# Antibody Fv variants against ribonuclease VapC47

Target, ribonuclease VapC47 from Mycobacterium tuberculosis: MIYMDTSALTKLLISEPETTELRTWLTAQSGQGEDAATSTLGRVELMRVVARYGQPGQTERARYLLDGLDILPLTEPVIGLAETIGPATLRSLDAIHLAAAAQIKRELTAFVTYDHRLLSGCREVGFVTASPGAVR

Starting Fv, numbered sequentially along its heavy (H:) and light (L:) chains: VH: EVQLVQSGAEVKKPGASVKVSCKASGYTSINYEMHWVRQAPGQGLEWIGGIRLISLYTFYRRKFQGRVTMTADTSTSTVYMELSSLRSEDTAVYYCARRSMVWLPIEYWGQGTLVTVSS VL: DVQVTQSPSSLSASVGDRVTITCRSSESVLGVFGVQILSWYLHKPGKAPQLLIYEASKLYSGVPDRFSGSGSGTDFTLTISSLQPEDFATYYCQQAGVGTSTFGQGTKVEIK

This is the structural model for those sequences.
Amino acid sequence: MIYMDTSALTKLLISEPETTELRTWLTAQSGQGEDAATSTLGRVELMRVVARYGQPGQTERARYLLDGLDILPLTEPVIGLAETIGPATLRSLDAIHLAAAAQIKRELTAFVTYDHRLLSGCREVGFVTASPGAVR
Amino acid sequence: EVQLVQSGAEVKKPGASVKVSCKASGYTSINYEMHWVRQAPGQGLEWIGGIRLISLYTFYRRKFQGRVTMTADTSTSTVYMELSSLRSEDTAVYYCARRSMVWLPIEYWGQGTLVTVSS
Amino acid sequence: DVQVTQSPSSLSASVGDRVTITCRSSESVLGVFGVQILSWYLHKPGKAPQLLIYEASKLYSGVPDRFSGSGSGTDFTLTISSLQPEDFATYYCQQAGVGTSTFGQGTKVEIK
């Protein structure tokens, strides 16, 4: 299972320097039998980004993409975990992404994000991360 | 590895229906699309439609709308295509074909099922 | 509906020849990532179709590099740089959109 936050989902729909390498990387993971997931938060955030910055046709593509993903629920246990997960300086939305991904921790092979705060949070909780195409 | 095994050949009369099955193996996720494509004698490949397994959402080529129904049994990893009101022009080899994610091409194909419609 | 037309309908060629097949769609259609999902398939009688090229120019895993794809918009090309005995088949292009797909009518490549 691959968890993608909103920064990754956005690069799949809105062309950015990392977009091509991210798509290539995802294609390879899918060829190895990996499924992709996000959370209800990721769904909301993506649709709001597309509404604010999107071009014609991107709303339809965003919904089609989300319909092809496992959408992890924000249950009461997940919300409770989000209150304490990761470093105390982690922003609330980033903490919710970490807590949502923790639901699939046993199956999680990569947490895909380009957000530096979220990458730092992933490191603290022991998630394997990926940021295909990012300059290091 | 992904394998798609289809049901056997069928002979039908005009006006009847046919239901072709496609069983997937070697992949445990339901996070894929199953598409159906046919080839009539002397003709090219013709896309019929598909079903997204995780949501059971179906999408059909307009030409087949109202005559085709696609269903899935996720417990057996089997997808069905039913074509009704058969005509002689529906004589074809019917393929199931898998699209593993909504951003991938169709990459895995079944062996094909011959459906013959004759009076 | 998107119409996809291949050219030529058939051709005769010898082993070692360079073969070029064109595909034209009636409109530009974008897949989920906002790119054209234009694919090329090889099909032999009695066998399932085989994927060769995806996203117009990307070589599918295990496909020999004598196959290449190019093009954008509404015009696309499949090239076989040096035809091999196993390459005599019918070739199809496919334009995919969100929840839609259209195949070209096919190009039969026959031994001369």
């Amino acid at each position: 299972m691959i968890y993608m936050d909103t920064s990754a989902l956005t690069k799949l729909l809105i062309s950015e320097p990392e977009t091509t390498e991210l798509r290539t990387w995802l294609t390879a993971q899918s060829g190895q039998g990996e499924d992709a997931a996000t959370s209800t938060l990721g769904r909301v955030e993506l649709m709001r980004v597309v509404a604010r910055y999107g071009q014609p046709g991107q709303t339809e593509r965003a919904r089609y993409l989300l319909d092809g993903l496992d959408i992890l629920p924000l249950t009461e246990p997940v919300i409770g975990l989000a209150e304490t997960i990761g470093p105390a300086t982690l922003r609330s939305l980033d903490a919710i992404h970490l807590a949502a991904a923790a639901q699939i921790k046993r199956e999680l092979t990569a947490f895909v994000t380009y957000d530096h705060r979220l990458l730092s949070g992933c490191r603290e909780v022991g998630f394997v991360t990926a940021s295909p195409g990012a300059v290091r | 590895e992904v394998q798609l095994v289809q049901s056997g050949a069928e002979v039908k009369k005009p006006g009847a229906s046919v239901k072709v099955s496609c069983k997937a193996s070697g992949y445990t996720s339901i996070n894929y699309e199953m598409h159906w494509v046919r080839q009539a004698p002397g003709q090219g490949l013709e896309w019929i439609g598909g079903i997204r397994l995780i949501s059971l959402y179906t999408f059909y080529r307009r030409k087949f709308q109202g005559r085709v129904t696609m269903t899935a049994d996720t417990s057996t990893s089997t997808v069905y295509m039913e074509l009704s009101s058969l005509r002689s022009e529906d004589t074809a080899v019917y393929y199931c074909a898998r699209r593993s994610m909504v951003w991938l091409p169709i990459e895995y194909w079944g062996q094909g099922t011959l459906v013959t419609v004759s009076s | 509906d998107v119409q996809v037309t291949q050219s030529p309908s058939s051709l005769s060629a010898s082993v070692g020849d360079r073969v070029t097949i064109t595909c034209r769609s009636s409109e530009s259609v974008l897949g989920v990532f906002g790119v054209q999902i234009l694919s090329w398939y090889l099909h032999k009688p009695g066998k399932a179709p085989q994927l060769l090229i995806y996203e117009a120019s990307k070589l599918y895993s295990g496909v020999p590099d004598r196959f290449s794809g190019s093009g954008s918009g509404t015009d696309f090309t499949l090239t076989i740089s040096s035809l091999q005995p196993e390459d005599f088949a019918t070739y199809y292009c496919q334009q995919a959109g969100v929840g839609t797909s259209t195949f070209g009518q096919g190009t039969k490549v026959e031994i001369k």

All structures and outcomes described here were predicted by computation, and none was measured in an experiment.

## H:Asn31Ser/H:Val102Phe/L:Gly31Trp

These replacements left the variant about level by the score with the starting design, which remained the running best. They shortened a polar side chain in CDR-H1 and added aromatic rings to CDR-H3 and CDR-L1. Neither Fv could be placed reliably on the target, so contacts could not be compared.

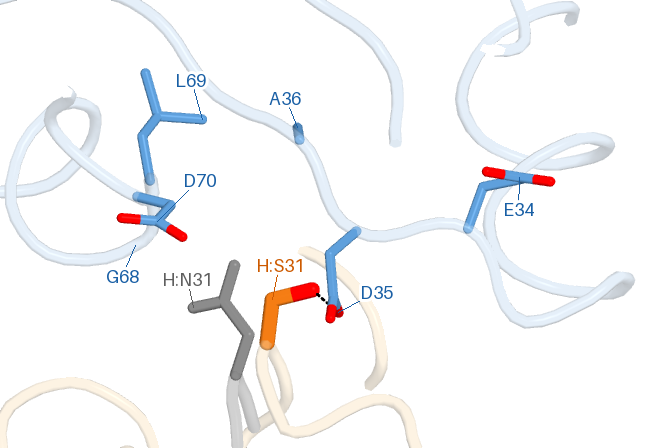
H:Asn31Ser is shown with the old side chain gray, the new one orange, and target residues, including Asp35 and Asp70, blue. These views use one predicted model apiece and draw its polar contacts as dashes; the text counts only contacts that most of the models share.

## H:Ser29Tyr

Predicted affinity fell with H:Ser29Tyr. The CDR-H1 side chain kept a hydroxyl but gained a bulky ring. The binding mode stayed uncertain, leaving the loss unexplained.

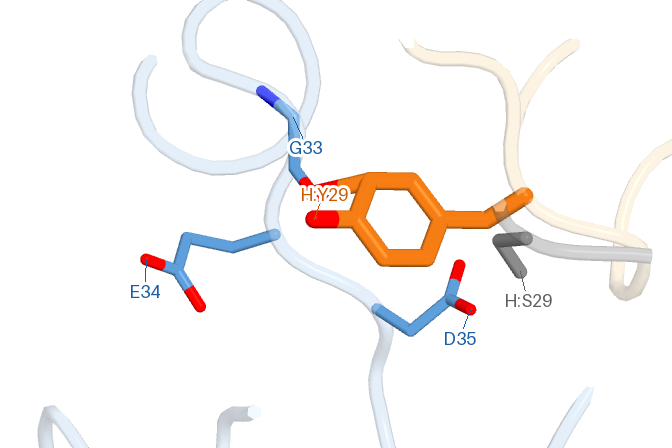
H:Ser29Tyr is shown with target Gly33, Glu34 and Asp35.

## H:Glu33Tyr/H:Leu104Gln

This pair was probably inferior to the start by the score. It exchanged a CDR-H1 negative charge for an aromatic ring and made a hydrophobic CDR-H3 position polar. No dependable pose emerged.

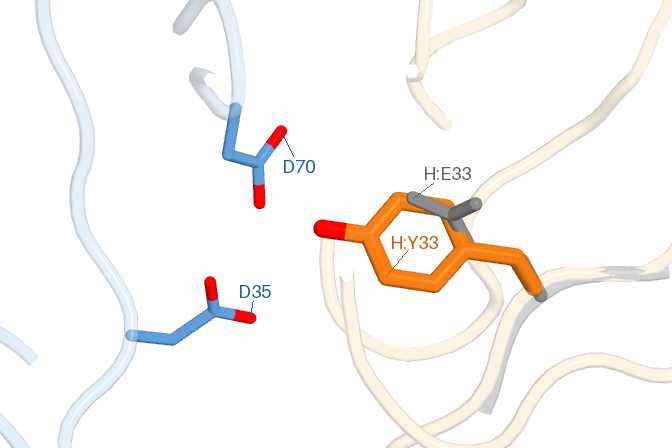
H:Glu33Tyr appears with target Asp35 and Asp70, the old binder overlaid on the new pose.

## H:Ile54Asn

With H:Ile54Asn, predicted affinity probably fell. An amide took the place of a branched hydrocarbon in CDR-H2, but the complex was too uncertain to say what either touched.

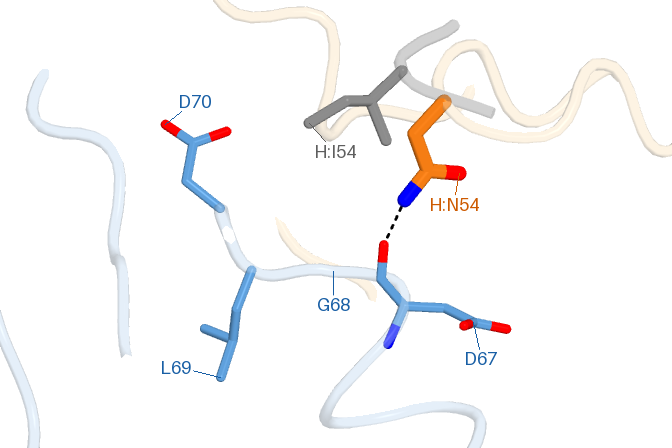
H:Ile54Asn is drawn with target Asp67 through Asp70.

## H:Asn31His/L:Val98Thr

The score placed this variant as probably inferior to the start. CDR-H1 gained an imidazole, and CDR-L3 traded a methyl group for a hydroxyl. The Fv's placement remained unresolved.

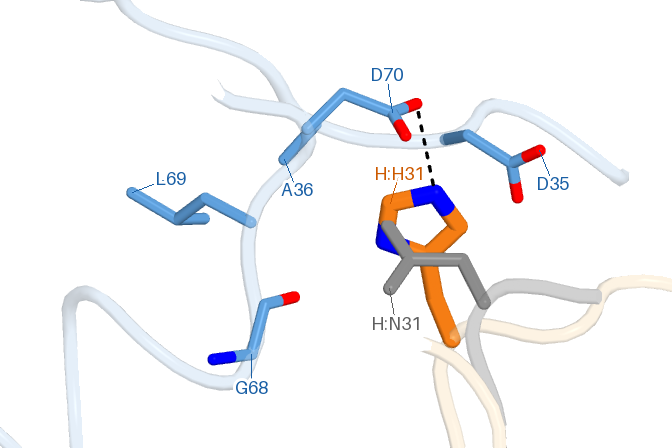
H:Asn31His appears with target Asp35, Gly68 and Asp70.

## H:Ile54Gln/H:Trp103Thr/H:Leu104Ser

Together, these replacements lowered predicted affinity. All three turned hydrophobic side chains in CDR-H2 or CDR-H3 into polar ones. That may have removed surface suited to burial, though there were no trustworthy contacts to check.

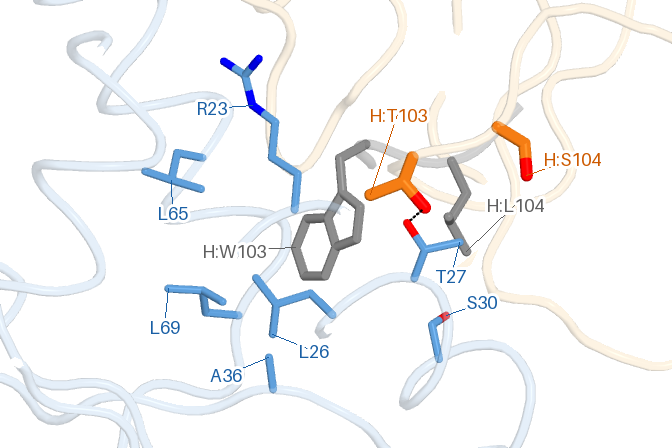
H:Trp103Thr/H:Leu104Ser is shown with target Arg23, Leu26, Thr27 and Leu65.

## H:Leu104Thr/L:Val98Glu

Predicted affinity probably fell for this pair, which put a small polar residue in CDR-H3 and a carboxylate in CDR-L3. Without a settled pose, the cause stayed open.

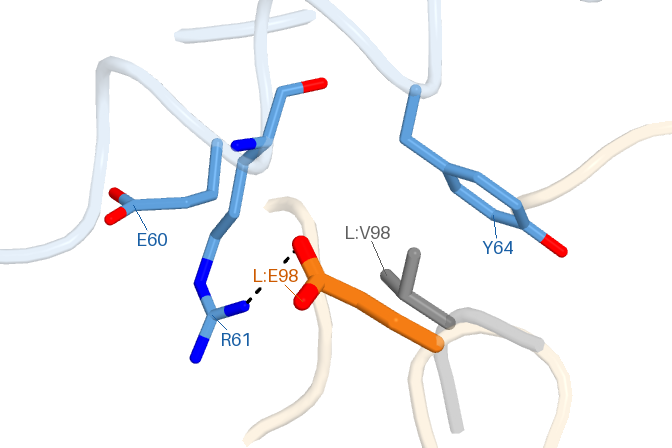
L:Val98Glu is drawn with target Glu60, Arg61 and Tyr64.

## L:Val32Leu

L:Val32Leu was inferior to the start by the score. It lengthened a CDR-L1 side chain by one carbon and moved its branch away from the backbone. Its contacts could not be assigned.

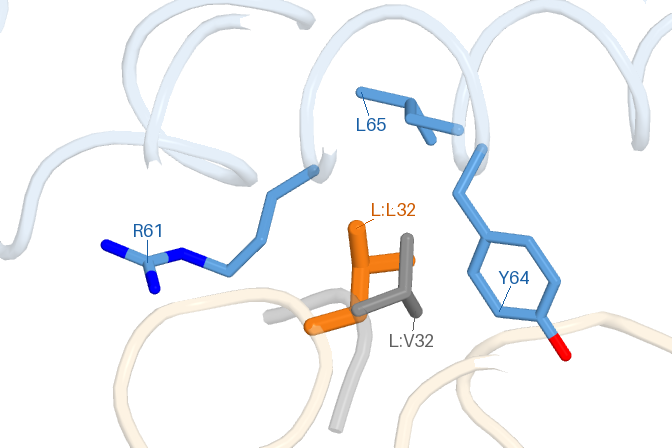
L:Val32Leu appears with target Arg61, Tyr64 and Leu65.

## L:Val32Tyr

Tyrosine at the same position also lowered predicted affinity. Both larger residues had lost to valine, suggesting limited room, although neither gave a reliable structure of the complex.

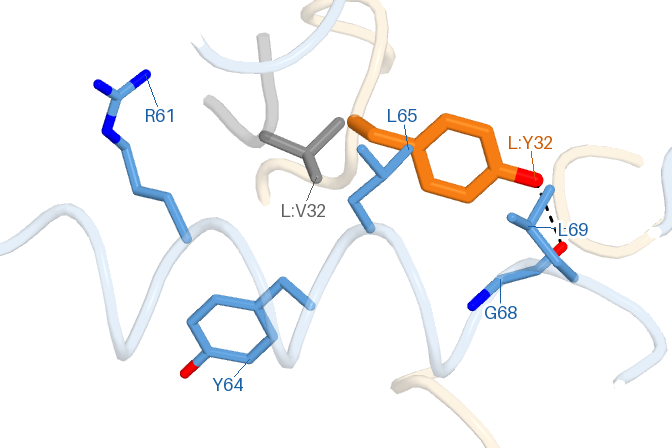
L:Val32Tyr is shown with target Arg61, Tyr64 and Leu69.

## H:Ile54Met/L:Gly31Asp/L:Val98Asp

This combination was inferior by the score, so the start was still the running best. It added a flexible thioether to CDR-H2 and two negative charges to the light chain. The binding mode remained undefined.

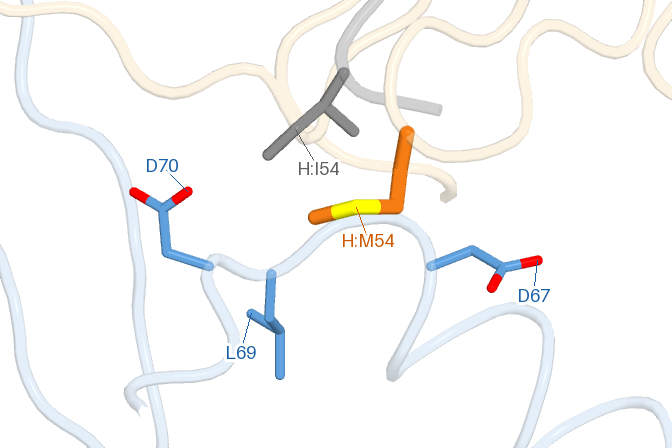
H:Ile54Met is drawn with target Asp67, Leu69 and Asp70.

## L:Phe33Asp

With L:Phe33Asp, predicted affinity rose sharply, and the variant became the running best. The Fv now adopted a well-defined pose, in which L:Asp33 of CDR-L1 formed a salt bridge with target Arg23 and rested against target Leu13. Phenylalanine could not supply that ion pair, so charge complementarity with this helical surface plausibly helped fix the orientation.

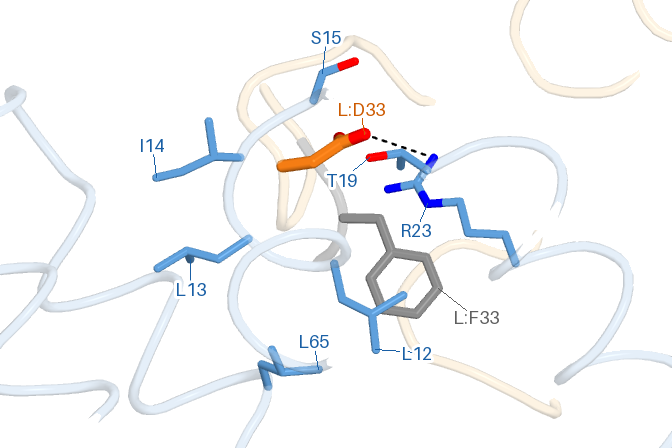
L:Phe33Asp appears with target Leu13 and Arg23.

## H:Asn31His

H:Asn31His was superior by the score and was carried forward. The asparagine had touched target Ala36 and hydrogen-bonded to the backbones of Ala36 and Gly68. Histidine kept the Gly68 bond, added one to target Asp70, and lay against Asp35, Leu69 and Asp70. Its polar ring seemed to fit between the two acids. Nearby, H:Tyr27 gained a hydrogen bond to the target Gly31 backbone, while the H:Ile30 backbone lost one to Asp35.

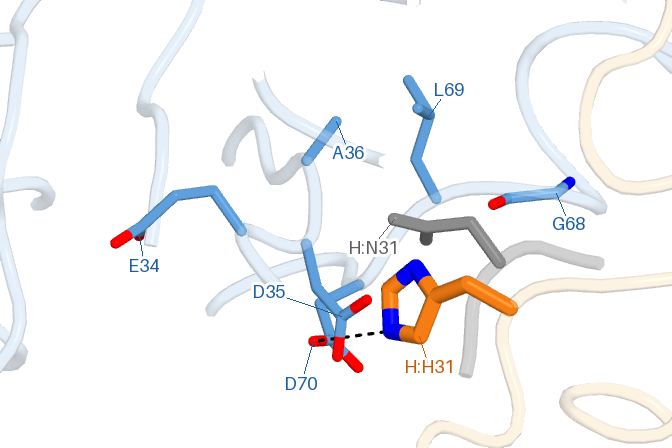
H:Asn31His is shown with target Asp35, Ala36, Gly68 and Asp70.

## H:Trp103Leu

Predicted affinity fell steeply with H:Trp103Leu. The CDR-H3 tryptophan had covered target Leu12, Arg23 and Leu26 and hydrogen-bonded to Thr27. Leucine, smaller and lacking a side-chain donor, only touched Thr27. The pose shifted and CDR-H1 contacts rearranged, suggesting that the indole had anchored this arrangement.

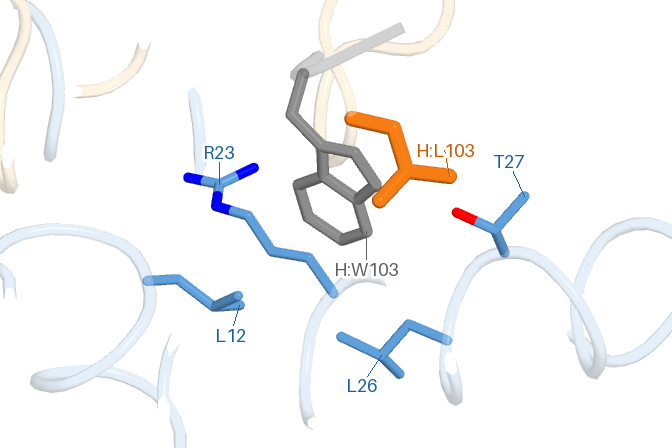
H:Trp103Leu is drawn with target Leu12, Arg23, Leu26 and Thr27.

## H:His31Arg

By the score, H:His31Arg was far inferior to the running best. Arginine kept the bond to the target Gly68 backbone and formed salt bridges with Asp35 and Asp70, so its own contacts did not explain the loss. The cost may have arisen in CDR-H2, where H:Arg52 lost its hold on target Asp67 and the Tyr64 backbone.

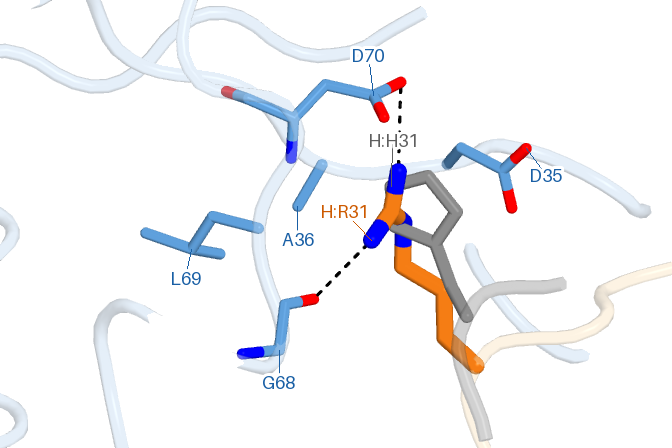
H:His31Arg appears with target Asp35, Gly68 and Asp70.

## H:His31Asn/H:Glu107Leu

This pair brought a large fall in predicted affinity and was not kept. Asparagine retained a hydrogen bond to target Asp70, but lost contact with Asp35 and bonded to the backbone of Leu69 instead of Gly68. H:Leu107 reached target Ser30, whereas the glutamate had lacked a stable partner. The pose moved, and H:Arg52 again lost its bond to the target Tyr64 backbone. The loss could not be assigned to either replacement alone.

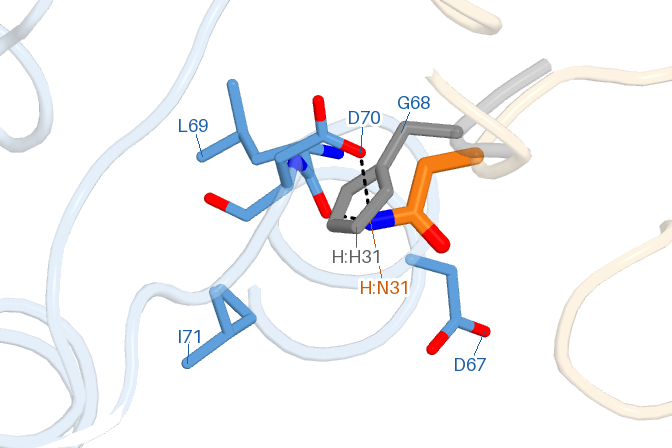
H:His31Asn is shown with target Gly68, Leu69 and Asp70, the old binder overlaid on the new pose.

## H:Glu107Leu/L:Val98Ile

This pair raised predicted affinity and became the running best. H:Leu107 again met target Ser30, replacing an unengaged charge with a packing contact. In CDR-L3, valine had touched target Arg61 and Tyr64, while the longer isoleucine touched Glu60 and Tyr64. The pose shifted, bringing H:Tyr27 against target Asp35 as H:His31 left it and bonded to the Asp67 backbone. Added nonpolar contact may have helped, but the two contributions were not separated.

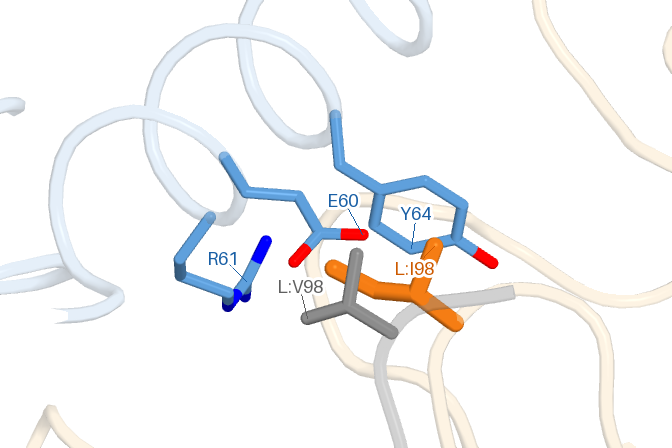
L:Val98Ile is drawn with target Glu60, Arg61 and Tyr64.

## H:His31Asn/H:Val102Ile/H:Trp103Leu

The triple variant was slightly superior by the score and took over as the running best. H:Asn31 hydrogen-bonded to target Asp70 in place of histidine's bonds to the Asp67 and Leu69 backbones. H:Ile102 kept valine's contact with target Leu65 but lost Gly68 and Leu69, and H:Leu103 lost tryptophan's contacts with target Ser30. Both CDR-H3 residues still bound target Arg23 through their backbones.

These changes, mostly losses, did not explain the small gain. Tryptophan had already left its site by target Leu12 and Leu26, however, which may be why leucine was tolerated here.

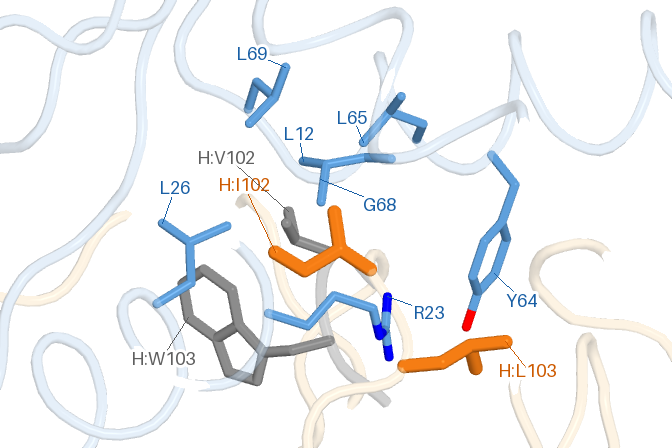
H:Val102Ile/H:Trp103Leu appears with target Arg23, Leu26, Leu65 and Leu69.

## H:Ile102Val/L:Ile37Tyr

Predicted affinity rose with this pair, and both replacements were kept. H:Val102 regained target Gly68 and Leu69 alongside Leu65, and its backbone now bonded to Arg61 as well as Arg23. L:Ile37 had only grazed target Arg23, whereas tyrosine hydrogen-bonded to Arg61. Elsewhere in CDR-L1, L:Val32 gained contact with target Gly57 and Gln58, and L:Asp33 with Leu13. Closer helix packing and fuller engagement of Arg61 could both have contributed.

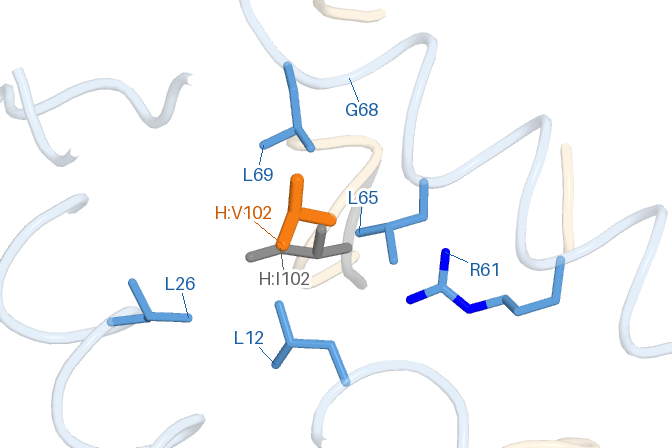
H:Ile102Val is shown with target Arg61, Leu65, Gly68 and Leu69.

## Overall best: H:Trp103Leu/H:Glu107Leu/L:Phe33Asp/L:Ile37Tyr/L:Val98Ile

The last variant was the overall best, far superior to the start by the score and with a confidently modelled interface.

Final Fv: VH: EVQLVQSGAEVKKPGASVKVSCKASGYTSINYEMHWVRQAPGQGLEWIGGIRLISLYTFYRRKFQGRVTMTADTSTSTVYMELSSLRSEDTAVYYCARRSMVLLPILYWGQGTLVTVSS VL: DVQVTQSPSSLSASVGDRVTITCRSSESVLGVDGVQYLSWYLHKPGKAPQLLIYEASKLYSGVPDRFSGSGSGTDFTLTISSLQPEDFATYYCQQAGIGTSTFGQGTKVEIK

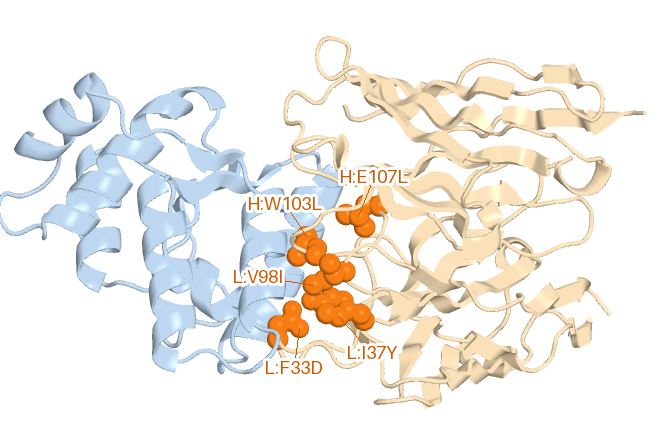
The whole final complex is shown with the target pale blue, the binder pale orange, and side chains differing from the start as orange spheres.

## What the predictions favored against VapC47

The predictions favored acids and hydrogen-bond acceptors facing target Arg23 and Arg61. L:Asp33 had the strongest support from a single replacement. In the final model it paired with Arg61 while L:Glu55 paired with Arg23, reinforced by L:Tyr37 and the CDR-H3 backbone.

Along the target helices, they favored nonpolar side chains: H:Met101, H:Leu104 and L:Ile98 on Tyr64, a compact H:Val102 against Leu65, Gly68 and Leu69, and H:Leu103 and H:Leu107 by Thr27. This evidence came from contacts and combined replacements. Near target Asp35 and Asp70, they favored neutral hydrogen-bonding residues in CDR-H1, namely H:Tyr27, H:Ser29 and either H:Asn31 or H:His31, with H:Arg98 supplying a salt bridge to Asp35.

They disfavored arginine at H:31 despite its complementary charge. In the starting background they also disfavored larger residues at L:32, tyrosine at H:29 and, less certainly, combinations making H:104 or L:98 polar. Preferences at H:31 and H:103 depended on context: the predictions favored keeping H:Trp103 while it lay against target Leu12 and Leu26, and accepted leucine only in a shifted pose with accompanying replacements.